The target is a co-chaperone DjlA N-terminal domain-containing protein from Spirosoma, possibly just one domain of it. The binding site is mostly helical, with one loop, and mixes hydrophobic and charged side chains.

Target sequence: MAVQDLYMGLGALAYAVAKADGQLHSAESRAIRELLEAEPFGDVARCAFTLKEFHNDSPEEAYQFALRYFEANKRFLDRQRKFHFLRIAHTIADSHNDISDCERALLDRLKADLETL

The binder is a nanobody, whose binding loops are CDR1, CDR2 and CDR3.

Starting sequence: QVQLVESGGGLVQAGGSLRLSCAASGFNTDNYDTHWYRQAPGKEREWVAAIYNFTGLTHYADSVKGRFTISRDNAKNTVYLQMNSLKPEDTAVYYCNVNRLRLLRGEVDYWGQGTQVTVSA

Predicted complex (target, then binder):
């Protein structure tokens, strides 16, 4: 178990949010990869995102993958990291249009799931 | 028109309390983070506390943990900073900032004009 494994989860989470309404456009994908690259272990997060995109995983599969990594490494997932990861997820949902109902539901769920860890 | 108005500042004795308000009008702040910053005379502006408006999660600078509490009243679109056990070193102009980073539209932030807090020894 290592802190970088949280960022496997973050990359999968980013994909789940981006794909929540069924579409992930190339400009969005590029912006997300740039956003993740700015993080500690950003290469890990970006790789996880890219693999989910390449395999065209469902949003739910990617979300459960993220939660498994967060749970396994919860000793490193303090309140500050939870806040930061939720902000990243929100930024991804908050692209150039209003946040969709699907995206809002996923963000509400993420908040609740992070609070139980 | 977008507007942030801070209020609640004033003069208080060391050990006292104040509650600052940051009221937003002209826009929905649900998708913003709200921050409090402060700037003492002759010093750089320093970050104090934040609330992520969407979730209510909070975060504090080490210098204020346990003494300050940030909260939001969603119905009033207003964020509060409850300041307890005030010290002379808390003397500063306190600024409210709301910030939103949109993936494809970039960062948007707004600042209030500030409210003076003076803590006498």
């Amino acid at each position: 178990m290592a802190v970088q494994d949280l960022y496997m989860g973050l990359g999968a989470l980013a994909y789940a949010v981006a794909k929540a309404d069924g579409q992930l456009h190339s400009a969005e994908s590029r912006a997300i990869r740039e956003l993740l690259e700015a993080e500690p272990f950003g290469d890990v997060a970006r790789c996880a995102f890219t693999l989910k995109e390449f395999h065209n995983d469902s949003p739910e599969e990617a979300y459960q993958f993220a939660l498994r990594y967060f749970e396994a490494n919860k000793r490193f997932l303090d309140r500050q990291r939870k806040f930061h990861f939720l902000r990243i997820a929100h930024t991804i949902a908050d692209s150039h249009n209003d946040i969709s109902d699907c995206e809002r539901a996923l963000l509400d769920r993420l908040k609740a799931d992070l609070e139980t860890l | 028109q977008v507007q942030l108005v801070e209020s609640g500042g004033g003069l208080v004795q060391a050990g006292g309390s104040l509650r600052l308000s940051c009221a937003a009008s002209g826009f929905n702040t649900d998708n913003y983070d709200t921050h409090w910053y402060r700037q003492a005379p002759g010093k750089e502006r320093e970050w104090v506390a934040a609330i992520y408006n969407f979730t209510g999660l909070t975060h504090y600078a080490d210098s204020v943990k346990g003494r300050f509490t940030i909260s939001r009243d969603n119905a009033k679109n207003t964020v509060y900073l409850q300041m307890n056990s005030l010290k002379p070193e808390d003397t500063a102009v306190y600024y409210c900032n709301v910030n939103r980073l949109r993936l494809l539209r970039g960062e948007v932030d707004y600042w209030g004009q500030g409210t003076q807090v003076t803590v006498s020894a």

Numbering runs sequentially along each chain and follows no antibody scheme. All structures and binding effects here are computed, and none is measured. Each mutant is made from and compared with the best design so far, called the template. Changes always refer to the binder.

## Mutant 1: D33N and L104M

Q: What happens to predicted affinity when D33N and L104M are introduced?

A: It falls sharply, and the template stays. In CDR1, D33 forms a salt bridge with target R87, while L104 in CDR3 rests against target S95 and H96. The mutant cannot be placed reliably on the target. Asparagine lacks the charge for that bridge, a plausible cause, though L104M may contribute.

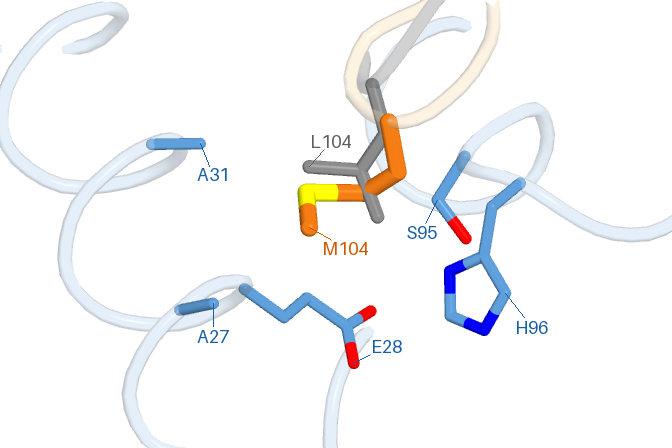
L104M near target E28, A31, S95 and H96, with the old side chain gray, the new one orange and target residues blue. Throughout, dashed lines are the polar contacts of just the one model drawn; a bond that most other predictions lack is treated as absent in the text.

## Mutant 2: T55V and L57F

Q: Does predicted binding rise after T55V and L57F?

A: Yes, greatly, and this mutant becomes the template. Both changes lie in CDR2. V55 keeps threonine's backbone hydrogen bond to target K111 and trades contact with target L86 for L107 and D108. Where L57 reaches only target F83, F57 also meets R79, K82, L86, K111 and E115.

Long charged side chains have nonpolar stems, so together with the target's hydrophobic residues they can cradle a ring. Better burial probably explains the gain, though the credit belongs to the pair.

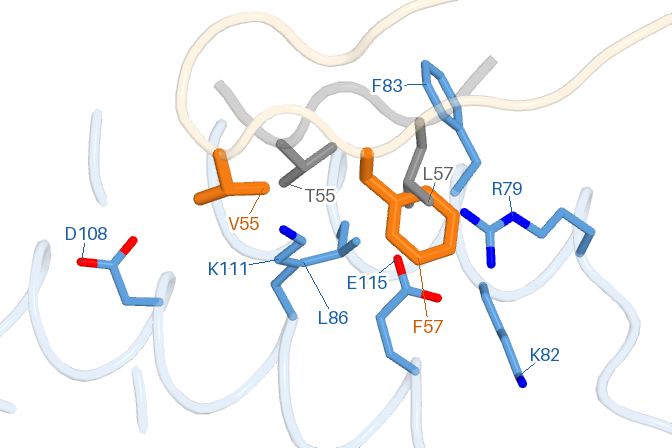
T55V and L57F among target R79, K82, F83, L86, D108, K111 and E115.

## Mutant 3: N31R and F54L

Q: What's the predicted binding verdict on N31R and F54L?

A: Unfavorable: weaker binding, so the template stays. In CDR1, R31 gives up asparagine's hydrogen bond to target H90 and forms salt bridges with target D94 and D98, while binder R102 loses its bridge to D94. In CDR2, F54 touches target H90, I99, R104 and L107, of which L54 keeps only R104. Either change could be responsible.

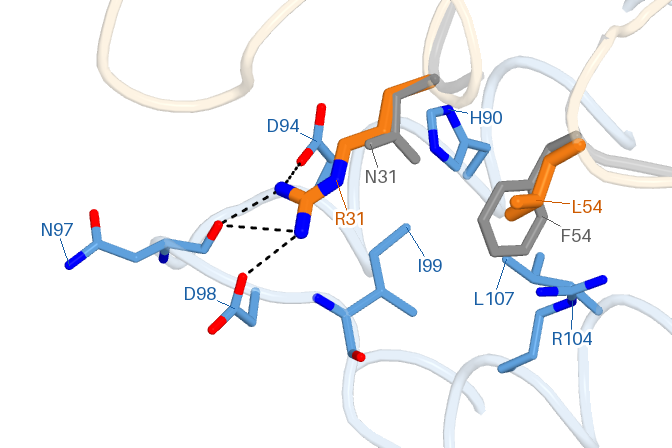
N31R and F54L near target H90, D94, D98, I99, R104 and L107.

## Mutant 4: N53P

Q: How does predicted affinity respond to N53P?

A: It drops steeply, and the change is discarded. N53 has no lasting contact with the target, yet the mutant yields no dependable model of the complex. Proline restricts the backbone and may distort CDR2, misplacing the neighbors that do touch the target.

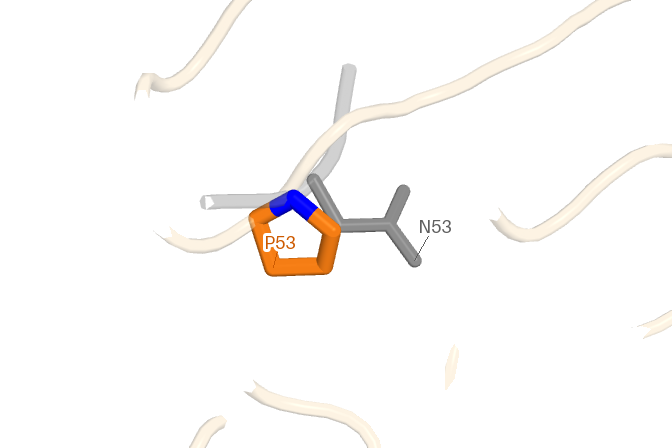
N53P, with no target residue close enough to draw.

## Mutant 5: T29L and T34A

Q: Is binding predicted to rise after T29L and T34A?

A: No, it falls a long way, and the template stays. Neither CDR1 threonine touches the target steadily, and the mutant's placement is uncertain, so contacts offer no explanation. One or both may support the loop's shape.

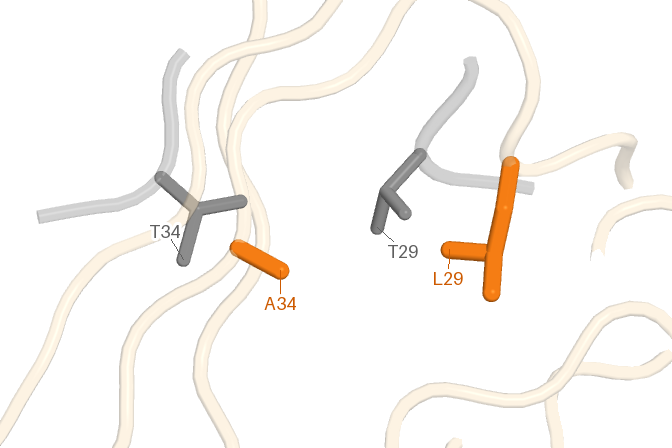
T29L and T34A, with no target residue within drawing range.

## Mutant 6: D33E

Q: What's the computed binding verdict on D33E?

A: Indifferent: no real change, so the template keeps D33. Glutamate is one carbon longer than aspartate but carries the same charge. It preserves the salt bridge to target R87 and the contact with target F83, which likely explains the tie.

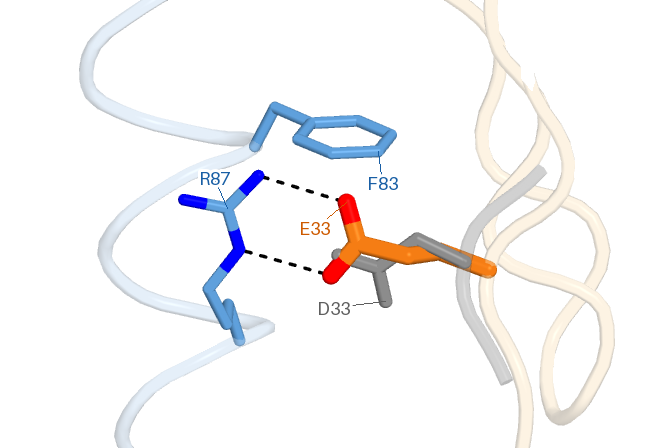
D33E beside target F83 and R87.

## Mutant 7: N31R

Q: What happens to predicted affinity when N31R is introduced alone?

A: It falls, and the template keeps N31. The arginine again loses the hydrogen bond to target H90 and bridges to target D94, while binder R102 loses its own bridge there. Binder D33 also fits less closely against target R87.

The new salt bridge seems to displace an existing one. This change suffices for a decline, so mutant 3 is no proof against F54L.

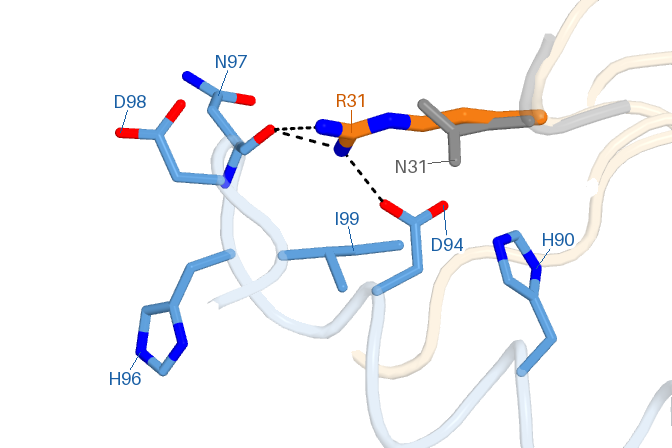
N31R near target H90, D94, N97 and I99.

## Mutant 8: F54Y and L104R

Q: Does modelled binding rise after F54Y and L104R?

A: No, it falls, and neither change is kept. Y54 touches the same target residues as F54, with no new hydrogen bond for its hydroxyl. In CDR3, the arginine leaves leucine's partners, target E28, S95 and H96, for target A31. Losing that fit against the target's loop may be the cost, but the changes are not separated.

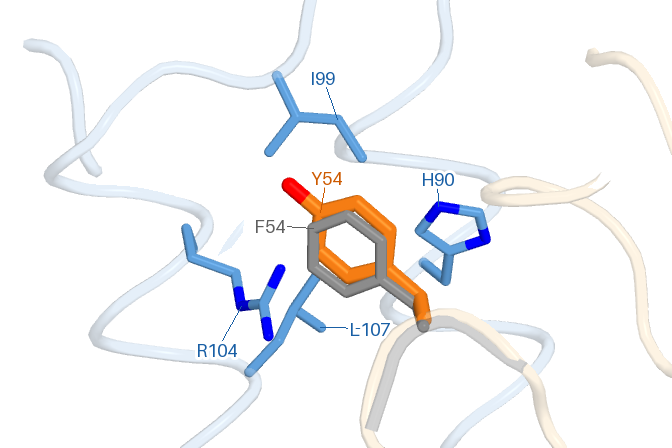
F54Y among target H90, I99, R104 and L107.

## Mutant 9: R100K and L104I

Q: What's the predicted verdict on R100K and L104I?

A: Strongly unfavorable: much weaker binding, so the template stays. K100 preserves arginine's salt bridge to target D94. I104, however, loses target E28, S95 and H96 and only grazes A31, and binder R102 lets go of D94. Isoleucine branches closer to the backbone than leucine and may fit CDR3 poorly, though the lysine could share the blame.

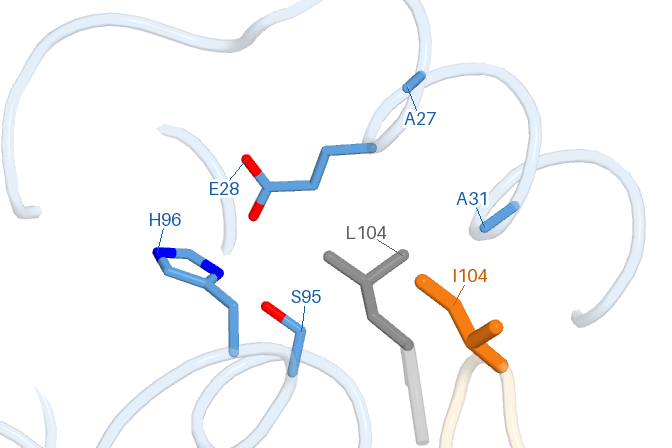
L104I near target E28, A31, S95 and H96.

## Mutant 10: F57I and R100K

Q: What becomes of predicted affinity with F57I and R100K?

A: It falls heavily, and both changes are dropped. No trustworthy binding geometry emerges. Isoleucine probably cannot cover the patch that F57 spans around target F83 and L86. Yet R100K, at a residue that bridges to target D94, now appears in two poor mutants and remains a suspect.

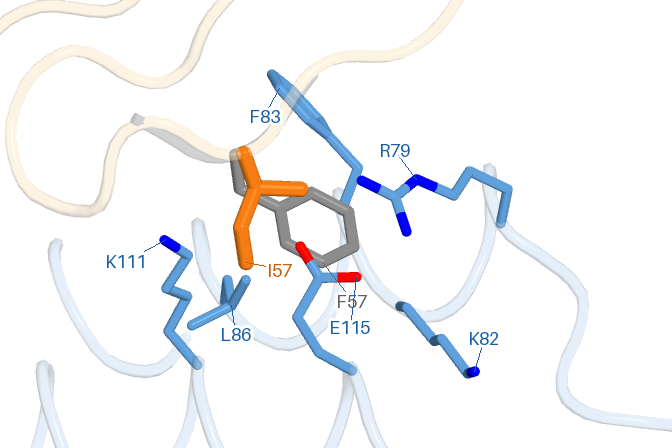
F57I overlaid on the template's pose, near target R79, K82, F83, L86, K111 and E115.

## Mutant 11: L103Q and R105I

Q: Is binding expected to rise after L103Q and R105I?

A: No, it falls sharply, and the template stays. In CDR3, L103 nestles among target A31, I32, T91 and I92, and R105 hydrogen-bonds to the backbone of target H96. The mutant has no clear position on the target. Polar glutamine likely suits that largely nonpolar spot badly, and isoleucine's side chain cannot donate a hydrogen bond.

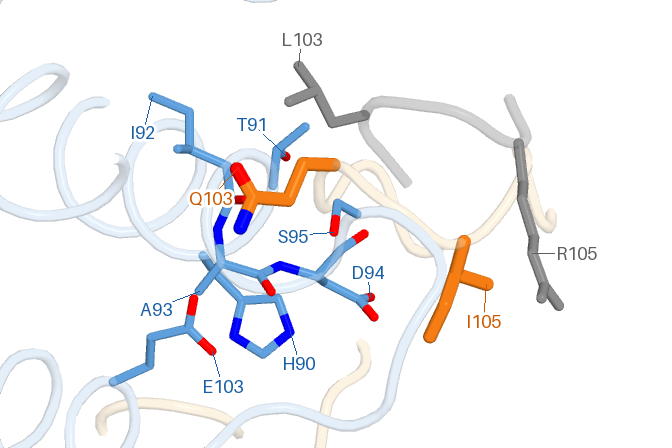
L103Q and R105I overlaid on the template's pose, near target T91, I92, D94 and S95.

## Mutant 12: F57W and L104N

Q: What's the modelled binding verdict on F57W and L104N?

A: Unfavorable by a wide margin, so the template stays. W57 loses target R79 but adds L114 and a hydrogen bond to E115. N104 only brushes target A31 and H96, and binder L103 slips from target E28 and T91. A loosened CDR3 may outweigh anything the larger ring offers, or the ring itself may shift the binder.

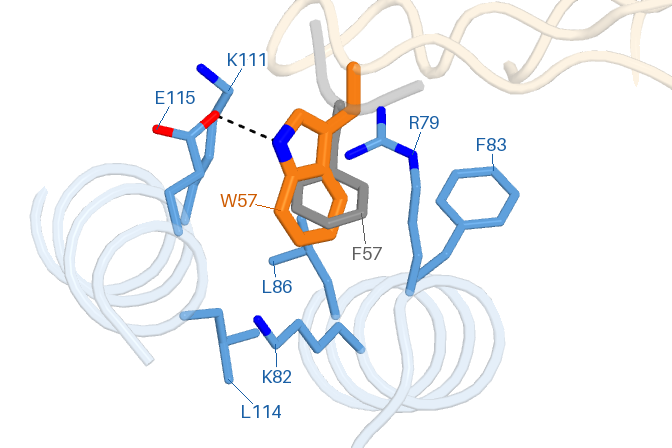
F57W among target K82, F83, L86, K111, L114 and E115.

## Mutant 13: V55Q

Q: What happens to predicted affinity when V55Q is introduced?

A: It drops greatly, and the template keeps V55. Valine sits against target L107, D108 and K111, whereas the glutamine mutant cannot be positioned with any certainty. Both threonine and valine give a defined complex, suggesting that this spot prefers a compact, branched side chain to a long polar one.

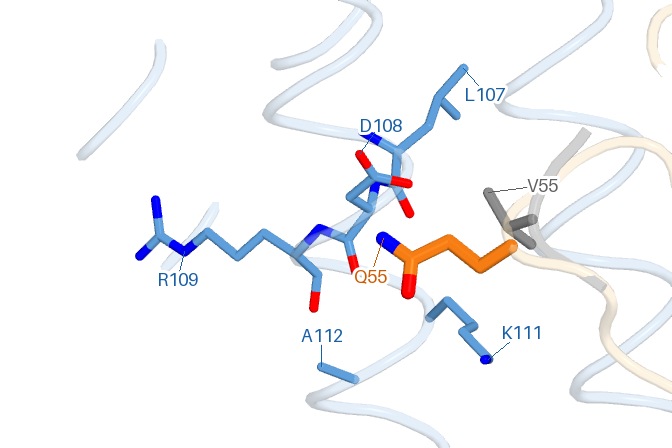
V55Q overlaid on the template's pose, near target L107, D108 and K111.

## Mutant 14: R102Y and R105N

Q: Does computed binding rise after R102Y and R105N?

A: No, it falls steeply, and neither change is kept. In the template, R102 bridges to target D94 and R105 reaches the backbone of target H96. The mutant's complex is left unresolved. Removing two positive charges beside an acidic target loop is a plausible cause, though their shares are unknown.

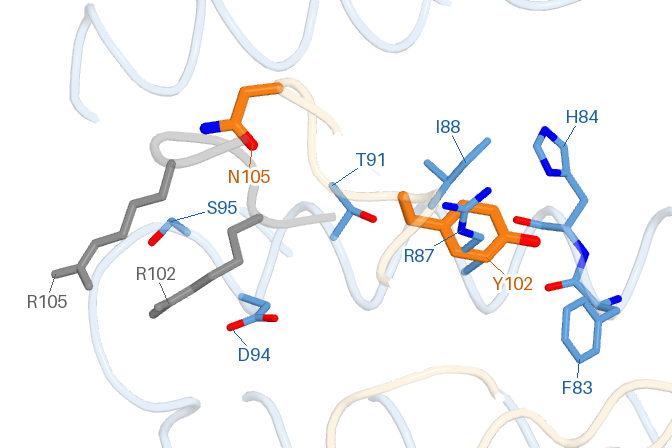
R102Y and R105N overlaid on the template's pose, near target R87, T91, D94 and S95.

## Mutant 15: Y52T and F54L

Q: What's the predicted binding verdict on Y52T and F54L?

A: Favorable: stronger binding, and this mutant becomes the template. In CDR2, T52 keeps target F83 and L86 but loses tyrosine's hydrogen bond to H90. L54 keeps target H90 and R104 but loses I99 and L107. In CDR3, binder L103 gains target L35 and binder L104 gains target A31, while binder R102 loses its bridge to target D94.

The contacts do not readily explain the gain. Smaller side chains may let the binder settle better, but neither change is tested alone.

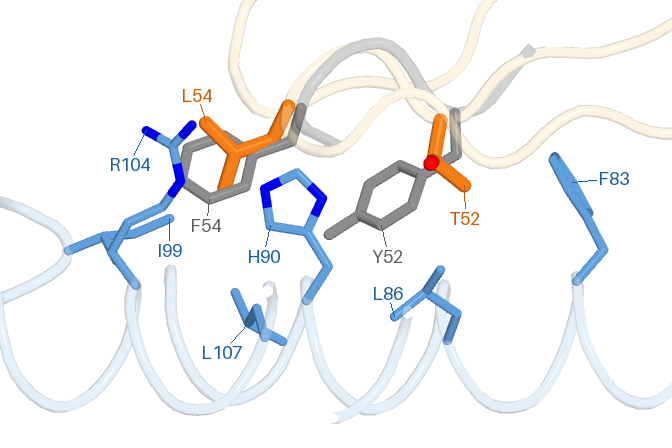
Y52T and F54L near target F83, L86, H90, I99, R104 and L107.

## Mutant 16: L54N and L103P

Q: How does predicted affinity respond to L54N and L103P?

A: It falls sharply, and the template stays. L54 lies against target H90 and R104, and L103 against target A31, I32, L35 and I92, among others. The mutant gives no credible bound arrangement. Both changes remove nonpolar bulk, and proline may also bend CDR3.

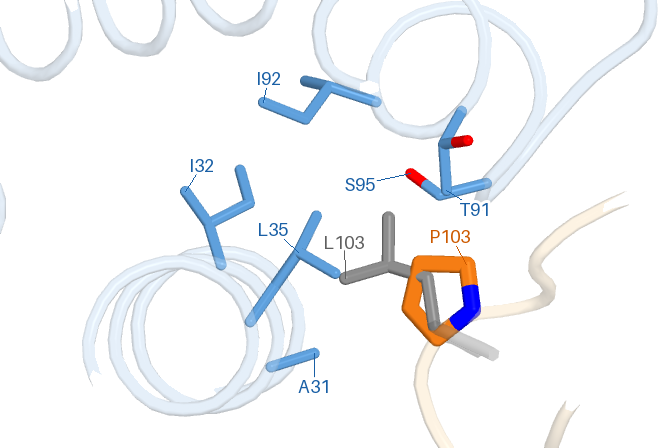
L103P near target A31, I32, L35, T91, I92 and S95.

## Mutant 17: F57P and N99G

Q: Is binding predicted to rise after F57P and N99G?

A: No, it falls a long way, and both changes are dropped. The mutant's position cannot be pinned down. Proline removes the ring covering target F83 and L86, and glycine in CDR3 removes the side chain that hydrogen-bonds to target R87. Either could also disturb the backbone.

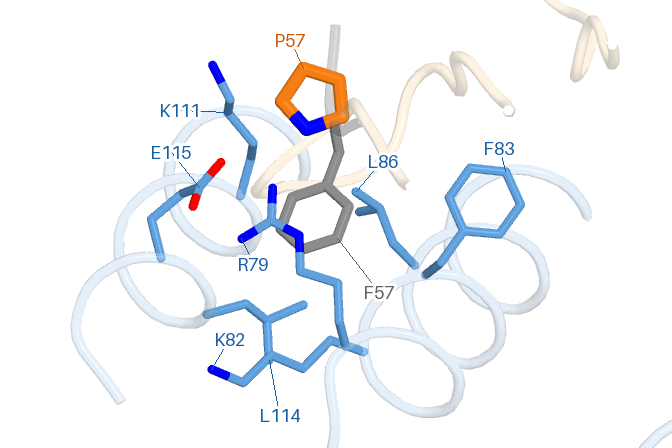
F57P overlaid on the template's pose, near target R79, K82, F83, L86, K111 and E115.

## Mutant 18: A50L and R100E

Q: What's the computed verdict on A50L and R100E?

A: Strongly unfavorable: much weaker binding, so the template stays. No reliable complex is obtained. In CDR2, A50 already touches target F83, so leucine may crowd it. E100 puts a negative charge where arginine pairs with target D94, probably turning attraction into repulsion.

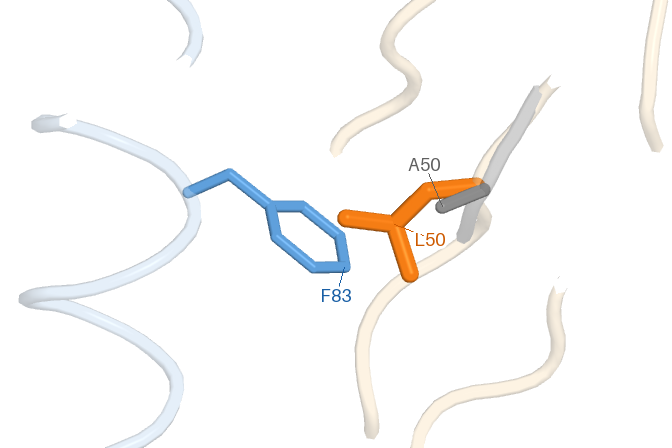
A50L overlaid on the template's pose, beside target F83.

## Mutant 19: D33E

Q: What happens to predicted affinity when D33E is introduced into the current template?

A: It rises, and the change is kept. E33 retains aspartate's contact with target F83 and salt bridge to R87. Binder R102 regains its bridge to target D94 and hydrogen-bonds to the backbone of target N97, although binder N99 loses its bond to target R87 and CDR3 gives up target L35 and A31.

The same change makes no real difference in mutant 6, before Y52T and F54L. Its extra reach may help only once CDR2 is slimmer.

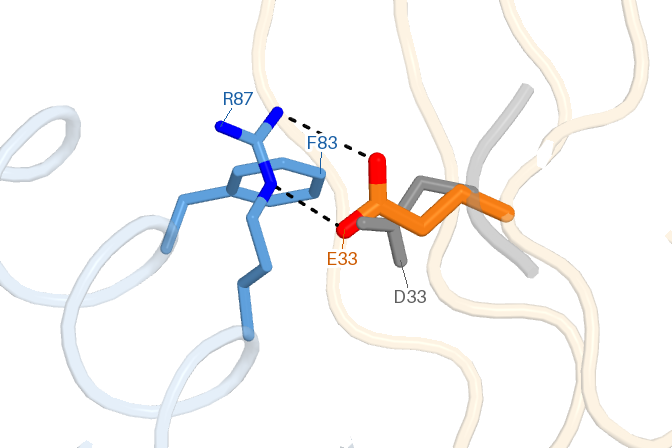
D33E next to target F83 and R87.

## The final design

Mutant 19 is the best design overall. It carries D33E, Y52T, F54L, T55V and L57F, and is predicted to bind far better than the start, with a confidently modelled interface.

Final sequence: QVQLVESGGGLVQAGGSLRLSCAASGFNTDNYETHWYRQAPGKEREWVAAITNLVGFTHYADSVKGRFTISRDNAKNTVYLQMNSLKPEDTAVYYCNVNRLRLLRGEVDYWGQGTQVTVSA

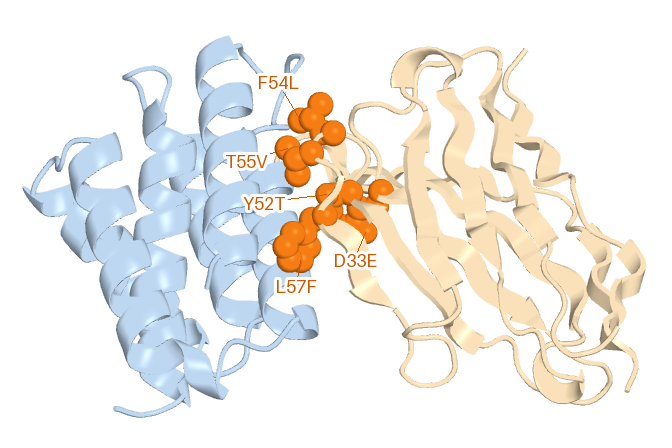
The whole final complex, with the target pale blue, the binder pale orange and side chains that differ from the start as orange spheres.

## What this target wants

On the helical face around target F83, L86 and K111, the predictions favor phenylalanine at binder position 57 and compact valine at 55. They also favor threonine at 52 together with leucine at 54, the latter against target H90 and R104. An acidic residue at binder position 33 pairs with target R87, and glutamate is preferred once 52 and 54 are smaller.

In CDR3, they favor keeping binder R100, R102 and R105 facing the target loop around D94 and H96, L103 against target I32 and I92, and L104 against target S95 and H96. These positions are only ever changed alongside another, so their individual importance is less certain.

The clearest things to avoid in the binder are arginine at 31, proline at 53 and glutamine at 55. The predictions also discourage, on evidence from paired changes, removing the charge at 33, reversing it at 100, enlarging A50, or replacing T29 and T34 even though they make no steady contact with the target.